Side-chain replacements in a nanobody modelled against a DUF4097 domain-containing protein

The target was a DUF4097 domain-containing protein from an Acidobacteriota bacterium, with the sequence: MNGPITLTNIHNGHVEISSVGGEVVLNSVSGPLVSVTSTSGKIHYDGDFGTGGDYKLTSHTGDIEAIIPADASFDVIAKSMRGDVQNDFPLQPKKHITFVPEKGRSFVGTAGKAASSVLLRTVSGKIRLKKR

The starting nanobody, numbered sequentially like the target, was: QVQLVESGGGLVQAGGSLRLSCAASRSFSNIDLMGWYRQAPGKQRELVADIDNDGSTKYADSVKGRFTIARDNAKNTAYLQMNSLKPEDTAVYYCNADSLTDLVDGLWGQGTQVTVSS

Folding the sequences together gives this model.
């Protein structure tokens, strides 16, 4: 179990973080691969999902918050199996993906030109995708 | 085809008991949440109970105290003990299994009918 983890100003990175209880904060982190797995700590991402990367933020009980510029370009799949979700982005729908909303809330779709791939998942935490 | 297999449904008198079983295939490497949903005619599918891989449970208010969910992680199997059954419990019961590591909607069973006569 590690204490809080903060990463700042990493570009073109292969970032893989596994945490148990400490908060994980990513400020201006991008790259072909950004993967955070937490058990109970909050995951906070303040960045742009840039560079056509693959971004995975997952937790068991922790909340996931992403604060992203309004003009960001990404595909997103977000699901909390037990918790609530909030999405500030107008997403274009994807016909081949269907969620069962009675398990909690989900949102799926494309912002902008779908440059990056984003996965936000938790069992029981809340997921918030916010505009900066 | 890989899927969840439910068993244990049927017809029972009010006040009776049933035990549902759901066995998941080995298509998931780790199942983080298993549970039961039900759908009565003309109603939306609703959560009945779920249990995560640490044993944390959630129940619908309408079944608390009457239903108990349990899980055998080694067998990827969930069990729903349904006691003190009421006619309003009549529905098709669906098993669901989900994993943080998979990108799909989770895995659903085909459903098993539970009918509670008055």
């Amino acid at each position: 179990m590690n204490g809080p983890i903060t990463l700042t100003n990493i570009h073109n990175g292969h970032v893989e973080i596994s945490s148990v209880g400490g908060e994980v904060v990513l400020n201006s982190v991008s790259g072909p691969l950004v993967s955070v797995t937490s058990t109970s700590g909050k995951i906070h991402y303040d960045g742009d999902f840039g560079t056509g990367g693959d971004y995975k933020l997952t937790s068991h009980t922790g909340d996931i918050e992403a604060i992203i510029p309004a003009d960001a370009s990404f595909d997103v799949i977000a699901k909390s199996m037990r918790g609530d979700v909030q999405n500030d982005f107008p997403l274009q729908p994807k016909k081949h993906i269907t969620f069962v909303p009675e398990k909690g809330r989900s949102f799926v779709g494309t912002a902008g030109k779908a440059a990056s791939s984003v996965l936000l998942r938790t069992v029981s935490g809340k997921i918030r995708l916010k505009k900066r | 085809q890989v899927q969840l297999v439910e068993s244990g449904g049927g017809l029972v008198q009010a006040g009776g008991s049933l035990r549902l079983s759901c066995a998941a295939s080995r298509s998931f490497s780790n199942i983080d949440l298993m549970g039961w949903y039900r759908q009565a005619p003309g109603k939306q599918r609703e959560l009945v109970a779920d249990i995560d891989n640490d044993g944390s449970t959630k129940y619908a208010d309408s079944v608390k105290g009457r239903f108990t969910i349990a899980r055998d992680n080694a067998k990827n199997t969930a069990y729903l003990q349904m006691n003190s059954l009421k006619p309003e419990d009549t529905a098709v019961y669906y098993c669901n299994a989900d994993s943080l590591t998979d990108l799909v909607d989770g895995l659903w069973g085909q459903g098993t009918q539970v009918t509670v006569s008055s």

All structures and binding outcomes came from prediction rather than measurement.

The first mutant carried D98L in binder CDR3, and its predicted binding was far weaker than that of the starting baseline. D98 had formed salt bridges with target K79, K103 and R121 and packed against M81. Leucine cannot pair with those positive charges, which probably explains why no reliable pose emerged.

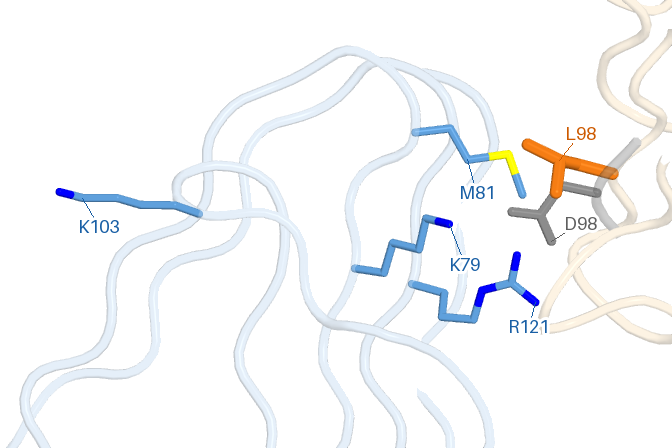
D98L near target K79, M81, K103 and R121, with the old side chain gray, the new one orange and target residues blue. Only one of the repeated predictions is pictured each time, with dashes for its possible hydrogen bonds; a bond that most other predictions lack is treated as absent in the text.

With L33I in CDR1 and S99N and L100N in CDR3, the modelled interaction was strongly disfavored. I33 still lay against target M81 and R82, but positions 99 and 100 lost their backbone hydrogen bonds to R121. Of the leucine's packing against M81, R121, T122 and V123, the polar N100 retained only R121, suggesting a loss of hydrophobic cover.

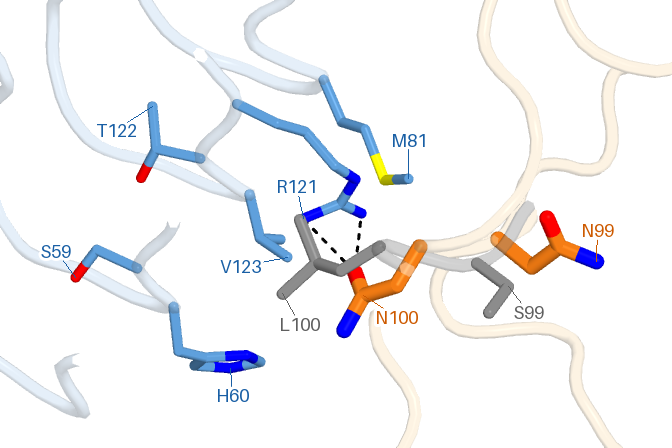
L100N and S99N near target H60, M81, R121 and V123.

Taken together, D50E in CDR2 and D98I and D105S in CDR3 appeared to disfavor predicted binding sharply. No dependable pose was obtained. D50 had paired with target R82 and D105 had rested on F99, but removing the charge at binder position 98 could have been sufficient.

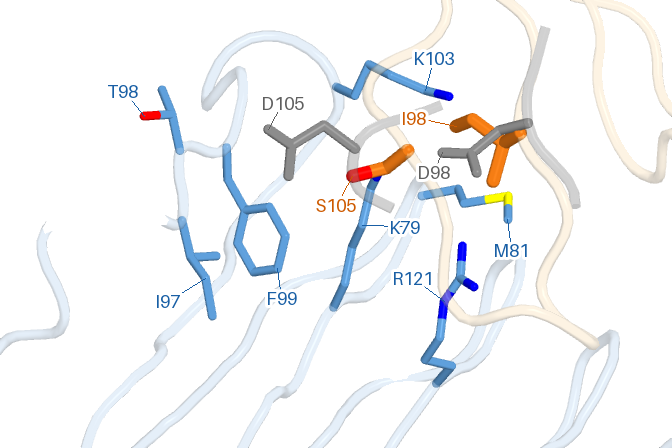
D98I and D105S, overlaid on the earlier pose, near target K79, F99, K103 and R121.

The next mutant combined D50E with N96E and D98F in CDR3, and its computed binding fell far below the baseline. N96 had hydrogen-bonded to target K103. The complex could not be modelled confidently, so any nearby charge supplied by binder E96 apparently failed to offset the other changes.

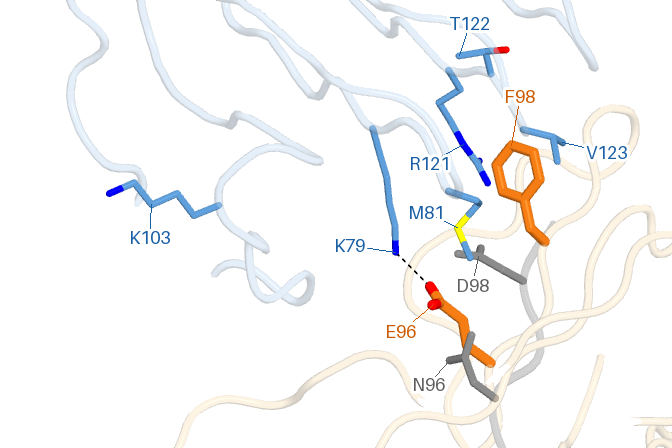
D98F and N96E near target K79, M81, K103 and R121.

Under D105P in CDR3, the predicted interaction was disfavored. Proline packed against target F99 just as aspartate had, so the contacts did not explain the decline. Its restricted backbone may have suited the loop less well.

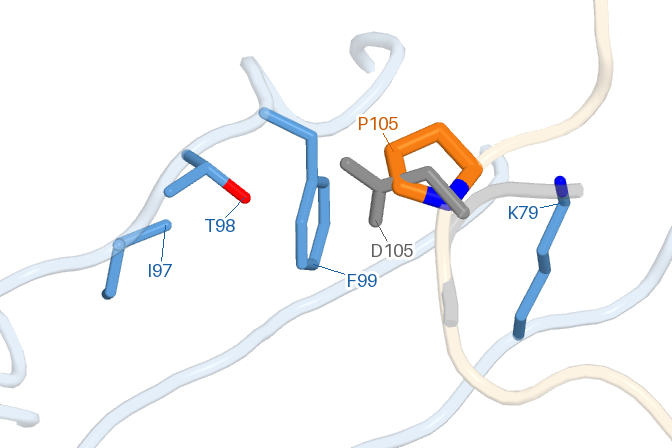
D105P near target I97, T98 and F99.

As a group, K58W in CDR2 and D98K and D102E in CDR3 appeared highly unfavorable for modelled binding, and the pose was unresolved. Binder K58 had only grazed target R82, and D102 had lacked a stable partner. The likeliest cause was the charge reversal at position 98, which had faced three basic target residues.

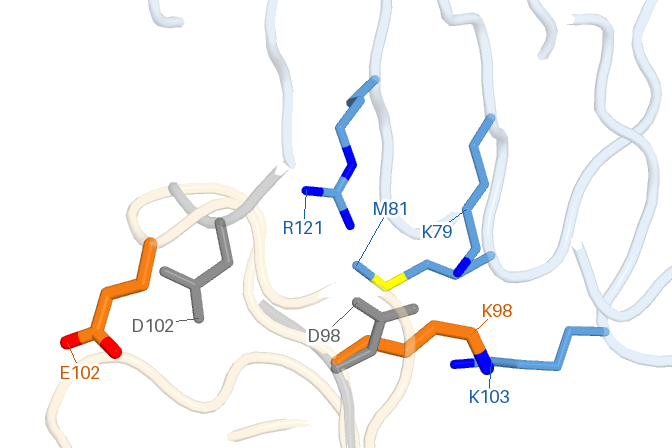
D98K and D102E, overlaid on the earlier pose, near target K79, K103 and R121.

For the CDR3 mutant D102L, V104L and G106S, predicted binding was stronger than the baseline. V104 had scarcely reached target R121, whereas L104 packed against I77, F99 and V108 and made a backbone hydrogen bond to K79. Binder L102 had no persistent contact and S106 only brushed K79, while D98 and S99 lost their bonds to R121. Filling the hydrophobic patch plausibly outweighed those losses, although V104L was not tested alone. This mutant became the baseline.

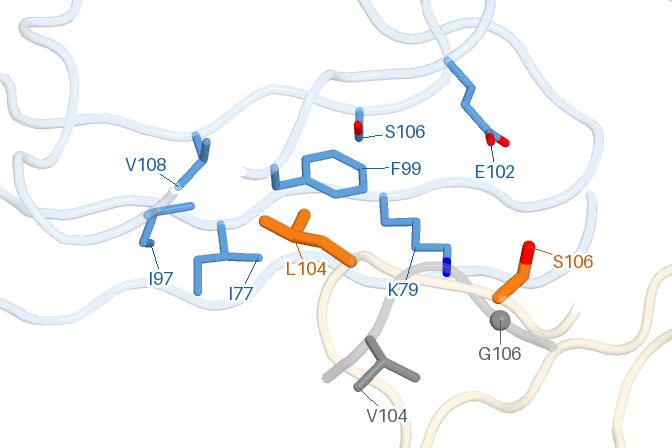
V104L and G106S, with the old binder overlaid on the new pose, near target I77, K79, F99 and V108.

With D98E, S99E and S106R in CDR3, the computed interaction was heavily disfavored, and no convincing pose remained. Both serines had made only marginal contacts. Glutamate preserved the charge at position 98, so its extra length may have disturbed the salt bridge to target K79, though the two newly charged side chains could also have been responsible.

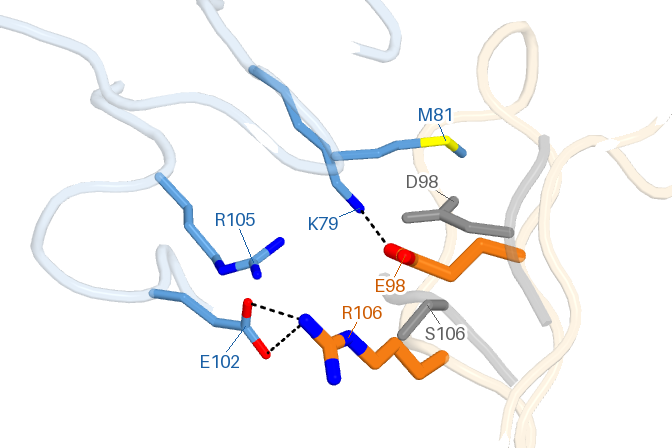
D98E and S106R near target K79, M81, E102 and R105.

Jointly, I51D and D52Y in CDR2 and L104V in CDR3 appeared to weaken predicted binding greatly. The pose was uncertain. D52Y removed an acidic partner of target R82, L104V shortened the side chain covering I77, F99 and V108, and I51D put a charge where it might disturb the nanobody's fold.

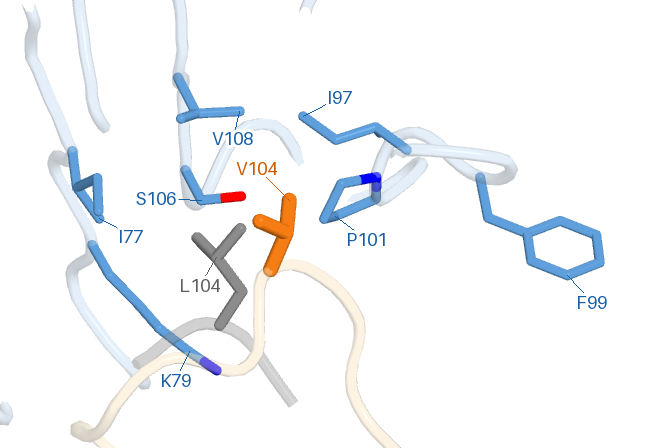
L104V near target I77, K79, F99 and V108.

The following mutant carried K58R in CDR2 with L103R and D105N in CDR3, and its modelled binding exceeded the baseline. Like the lysine, R58 lay near positive target charge, but it also packed against R82 and hydrogen-bonded to its backbone. Binder R103, S99 and L102 gained backbone hydrogen bonds to target R121, while position 105 lost one to K79. The added bonding probably compensated for the repulsion, and all three replacements were carried forward.

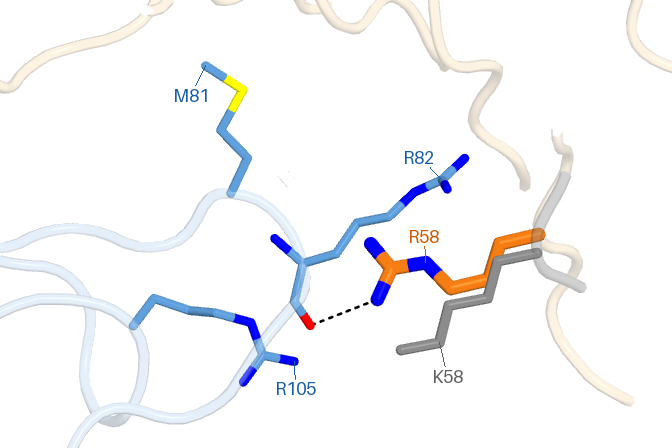
K58R near target M81, R82 and R105.

Under D50G and T57S in CDR2 and L100E in CDR3, the predicted interaction was strongly disfavored, with no trustworthy pose. T57 had been peripheral. Glycine, however, could not keep the salt bridge to target R82, and glutamate brought charge to the largely nonpolar contact that L100 had made with T58, M81, R121, T122 and V123.

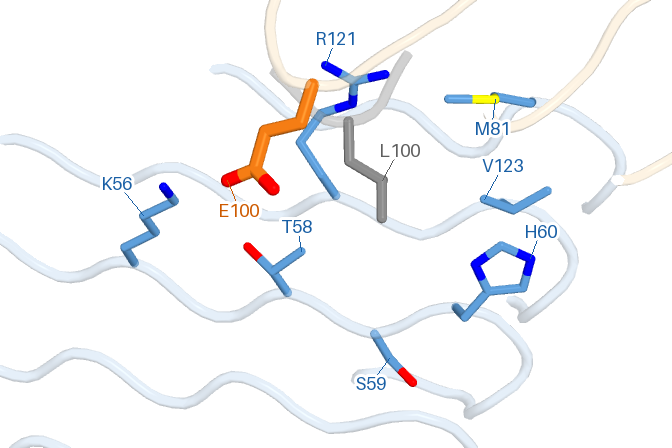
L100E, overlaid on the earlier pose, near target T58, M81, R121 and V123.

Taken on its own, D32S in CDR1 appeared to disfavor computed binding. Aspartate had packed against target H60, M81 and V123, but the smaller serine reached only M81. Binder L102 also lost its bond to R121, and L104 its contact with V108, suggesting that the effect spread to CDR3.

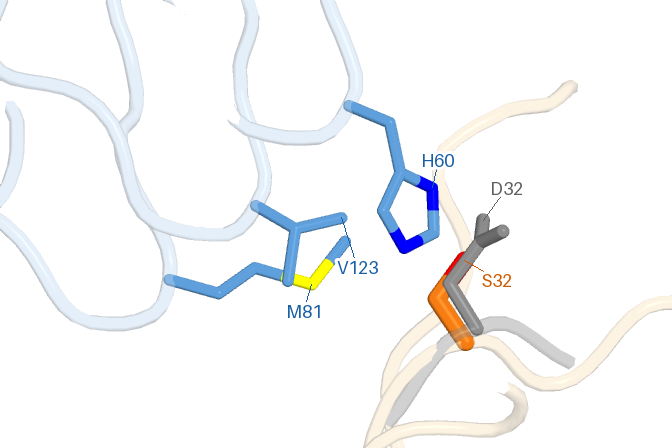
D32S near target H60, M81 and V123.

For L33F in CDR1 with R103L and N105I in CDR3, predicted binding was much weaker than the baseline. No reliable pose was found. Phenylalanine may have been too bulky for the leucine's place against target M81 and R82, while the other replacements made the loop less polar near R121 and K79.

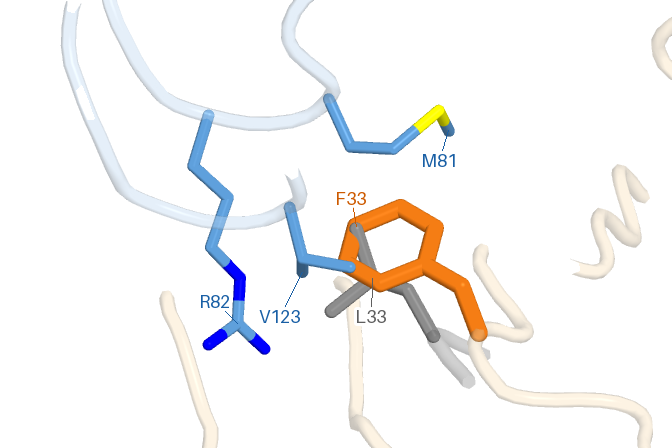
L33F near target M81, R82 and V123.

With D50E in CDR2 and S99Y and L104I in CDR3, the modelled interaction was greatly disfavored. E50 kept the salt bridge to target R82 and Y99 the backbone bond to R121, but binder L33 and S56 lost their hold on R82. I104 retained none of the leucine's contacts with I77, V108 and K79, hinting that side-chain shape mattered as well as hydrophobicity.

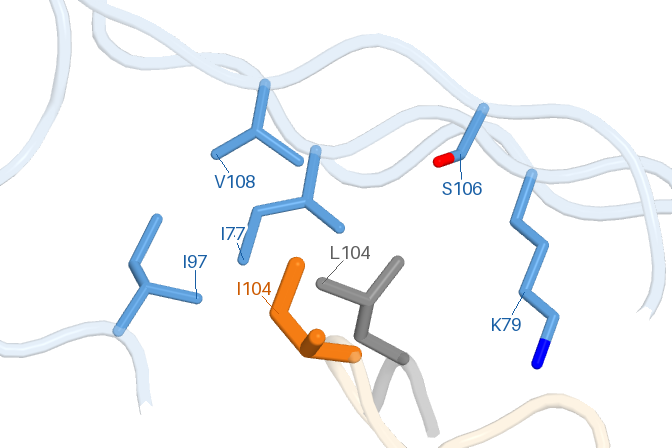
L104I near target I77, K79 and V108.

By itself, L102F in CDR3 appeared to favor predicted binding, and it entered the baseline. Phenylalanine kept the backbone hydrogen bond to target R121 and added no contact of its own. Elsewhere, target E102 gained packing from framework Y37 and a salt bridge from binder R58, while N105 hydrogen-bonded to target T98. The ring may therefore have helped indirectly, by changing how the loop sat.

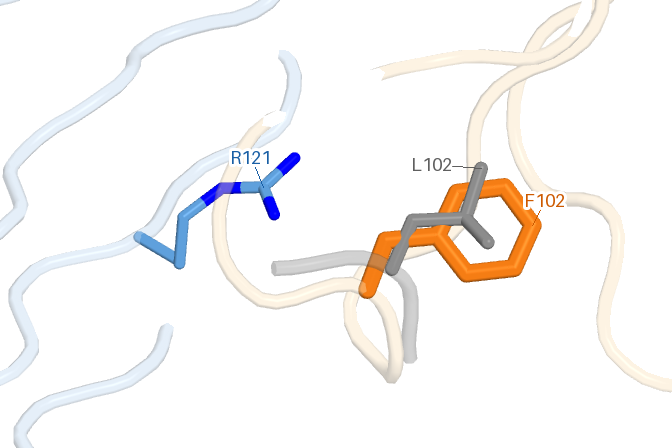
L102F near target R121.

The next mutant combined S56V in CDR2 with S99A and L100F in CDR3, and its computed binding was far below the baseline. F100 reached the same target residues as leucine, and A99 remained marginal. Valine lacked the hydroxyl that had bonded to target R82, leaving only the backbone bond. The salt bridges from binder R58 to E102 and from D98 to R121 also disappeared, probably outweighing a new one from D52 to R82.

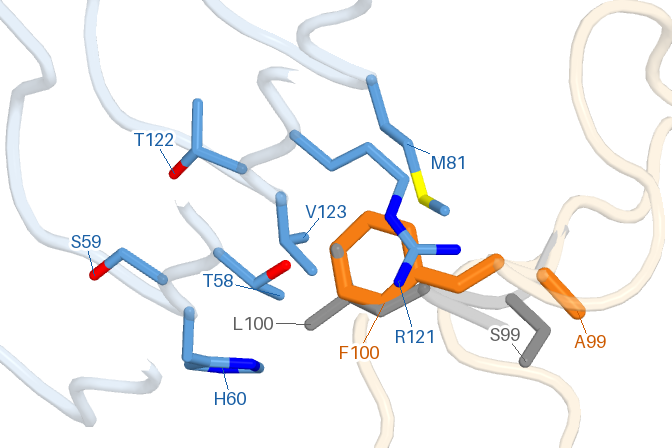
L100F and S99A near target T58, M81, R121 and V123.

Under L33I in CDR1, S56N in CDR2 and S106T in CDR3, the predicted interaction was sharply disfavored. I33 added packing against target V123, T106 bonded to K79 and D52 paired with R82. However, N56 lost the serine's side-chain bond to R82, binder D32 and D52 lost contacts with H60, and Y37 left E102. These losses seemed to count for more than the gains.

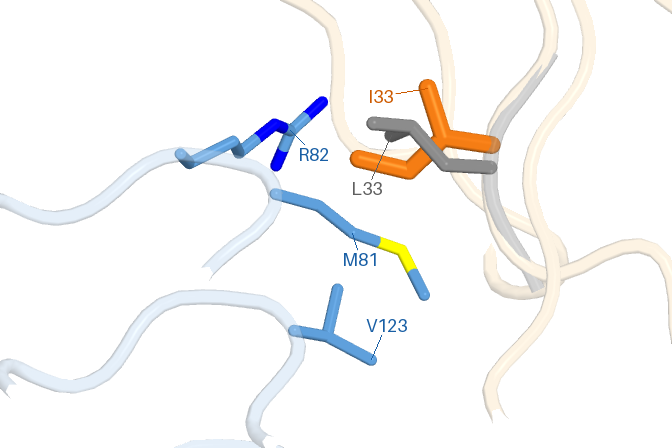
L33I near target M81, R82 and V123.

In combination, D52V and T57V in CDR2 and F102Y in CDR3 appeared to disfavor modelled binding strongly. V52 packed against target R82 and V123 but could not reproduce the hydrogen bond to H60, while V57 stayed peripheral. Binder Y102 lost the backbone bond to R121, and Y37 and R58 disengaged from target E102, so lost polar contacts were a plausible cause.

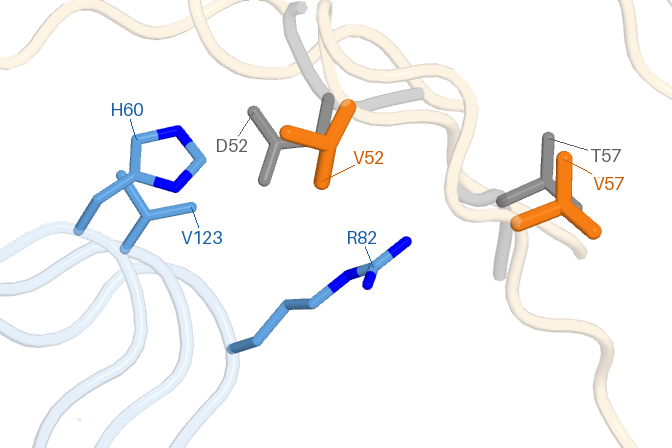
D52V and T57V near target H60, R82 and V123.

The best design carried K58R, D102F, L103R, V104L, D105N and G106S. It had a confidently modelled interface and far stronger predicted binding than the start.

Its sequence was: QVQLVESGGGLVQAGGSLRLSCAASRSFSNIDLMGWYRQAPGKQRELVADIDNDGSTRYADSVKGRFTIARDNAKNTAYLQMNSLKPEDTAVYYCNADSLTFRLNSLWGQGTQVTVSS

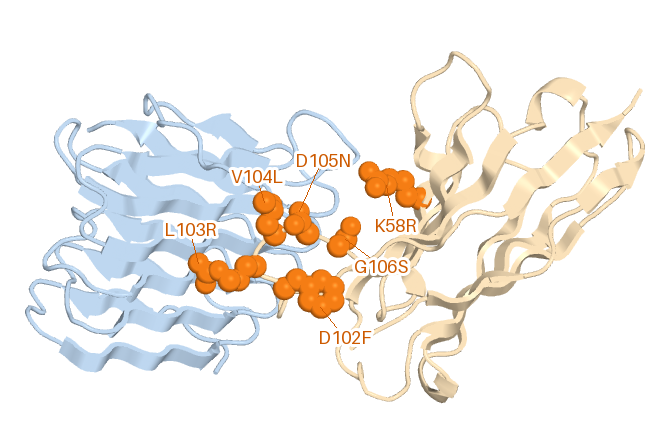
The final complex, with the target pale blue, the binder pale orange and side chains differing from the start as orange spheres.

Overall, the predictions favored short acidic side chains against this target's basic residues, with binder D98 facing K79 and R121, and D50 facing R82. Binder S56 and R58 completed the contacts around R82, with R58 also pairing with target E102, while D32 and D52 engaged H60. Leucine was preferred for hydrophobic packing at binder position 33 against M81, at 100 against M81 and V123, and at 104 against I77 and V108. Phenylalanine was favored over leucine at 102, apparently for an indirect effect.

The predictions argued most directly against removing the charge at binder position 98, shrinking D32 to serine or placing proline at 105. Polar residues at 100, beta-branched residues at 33 or 104, and replacements of D50, D52 or S56 also accompanied weaker predicted binding, although these were tested only in combination.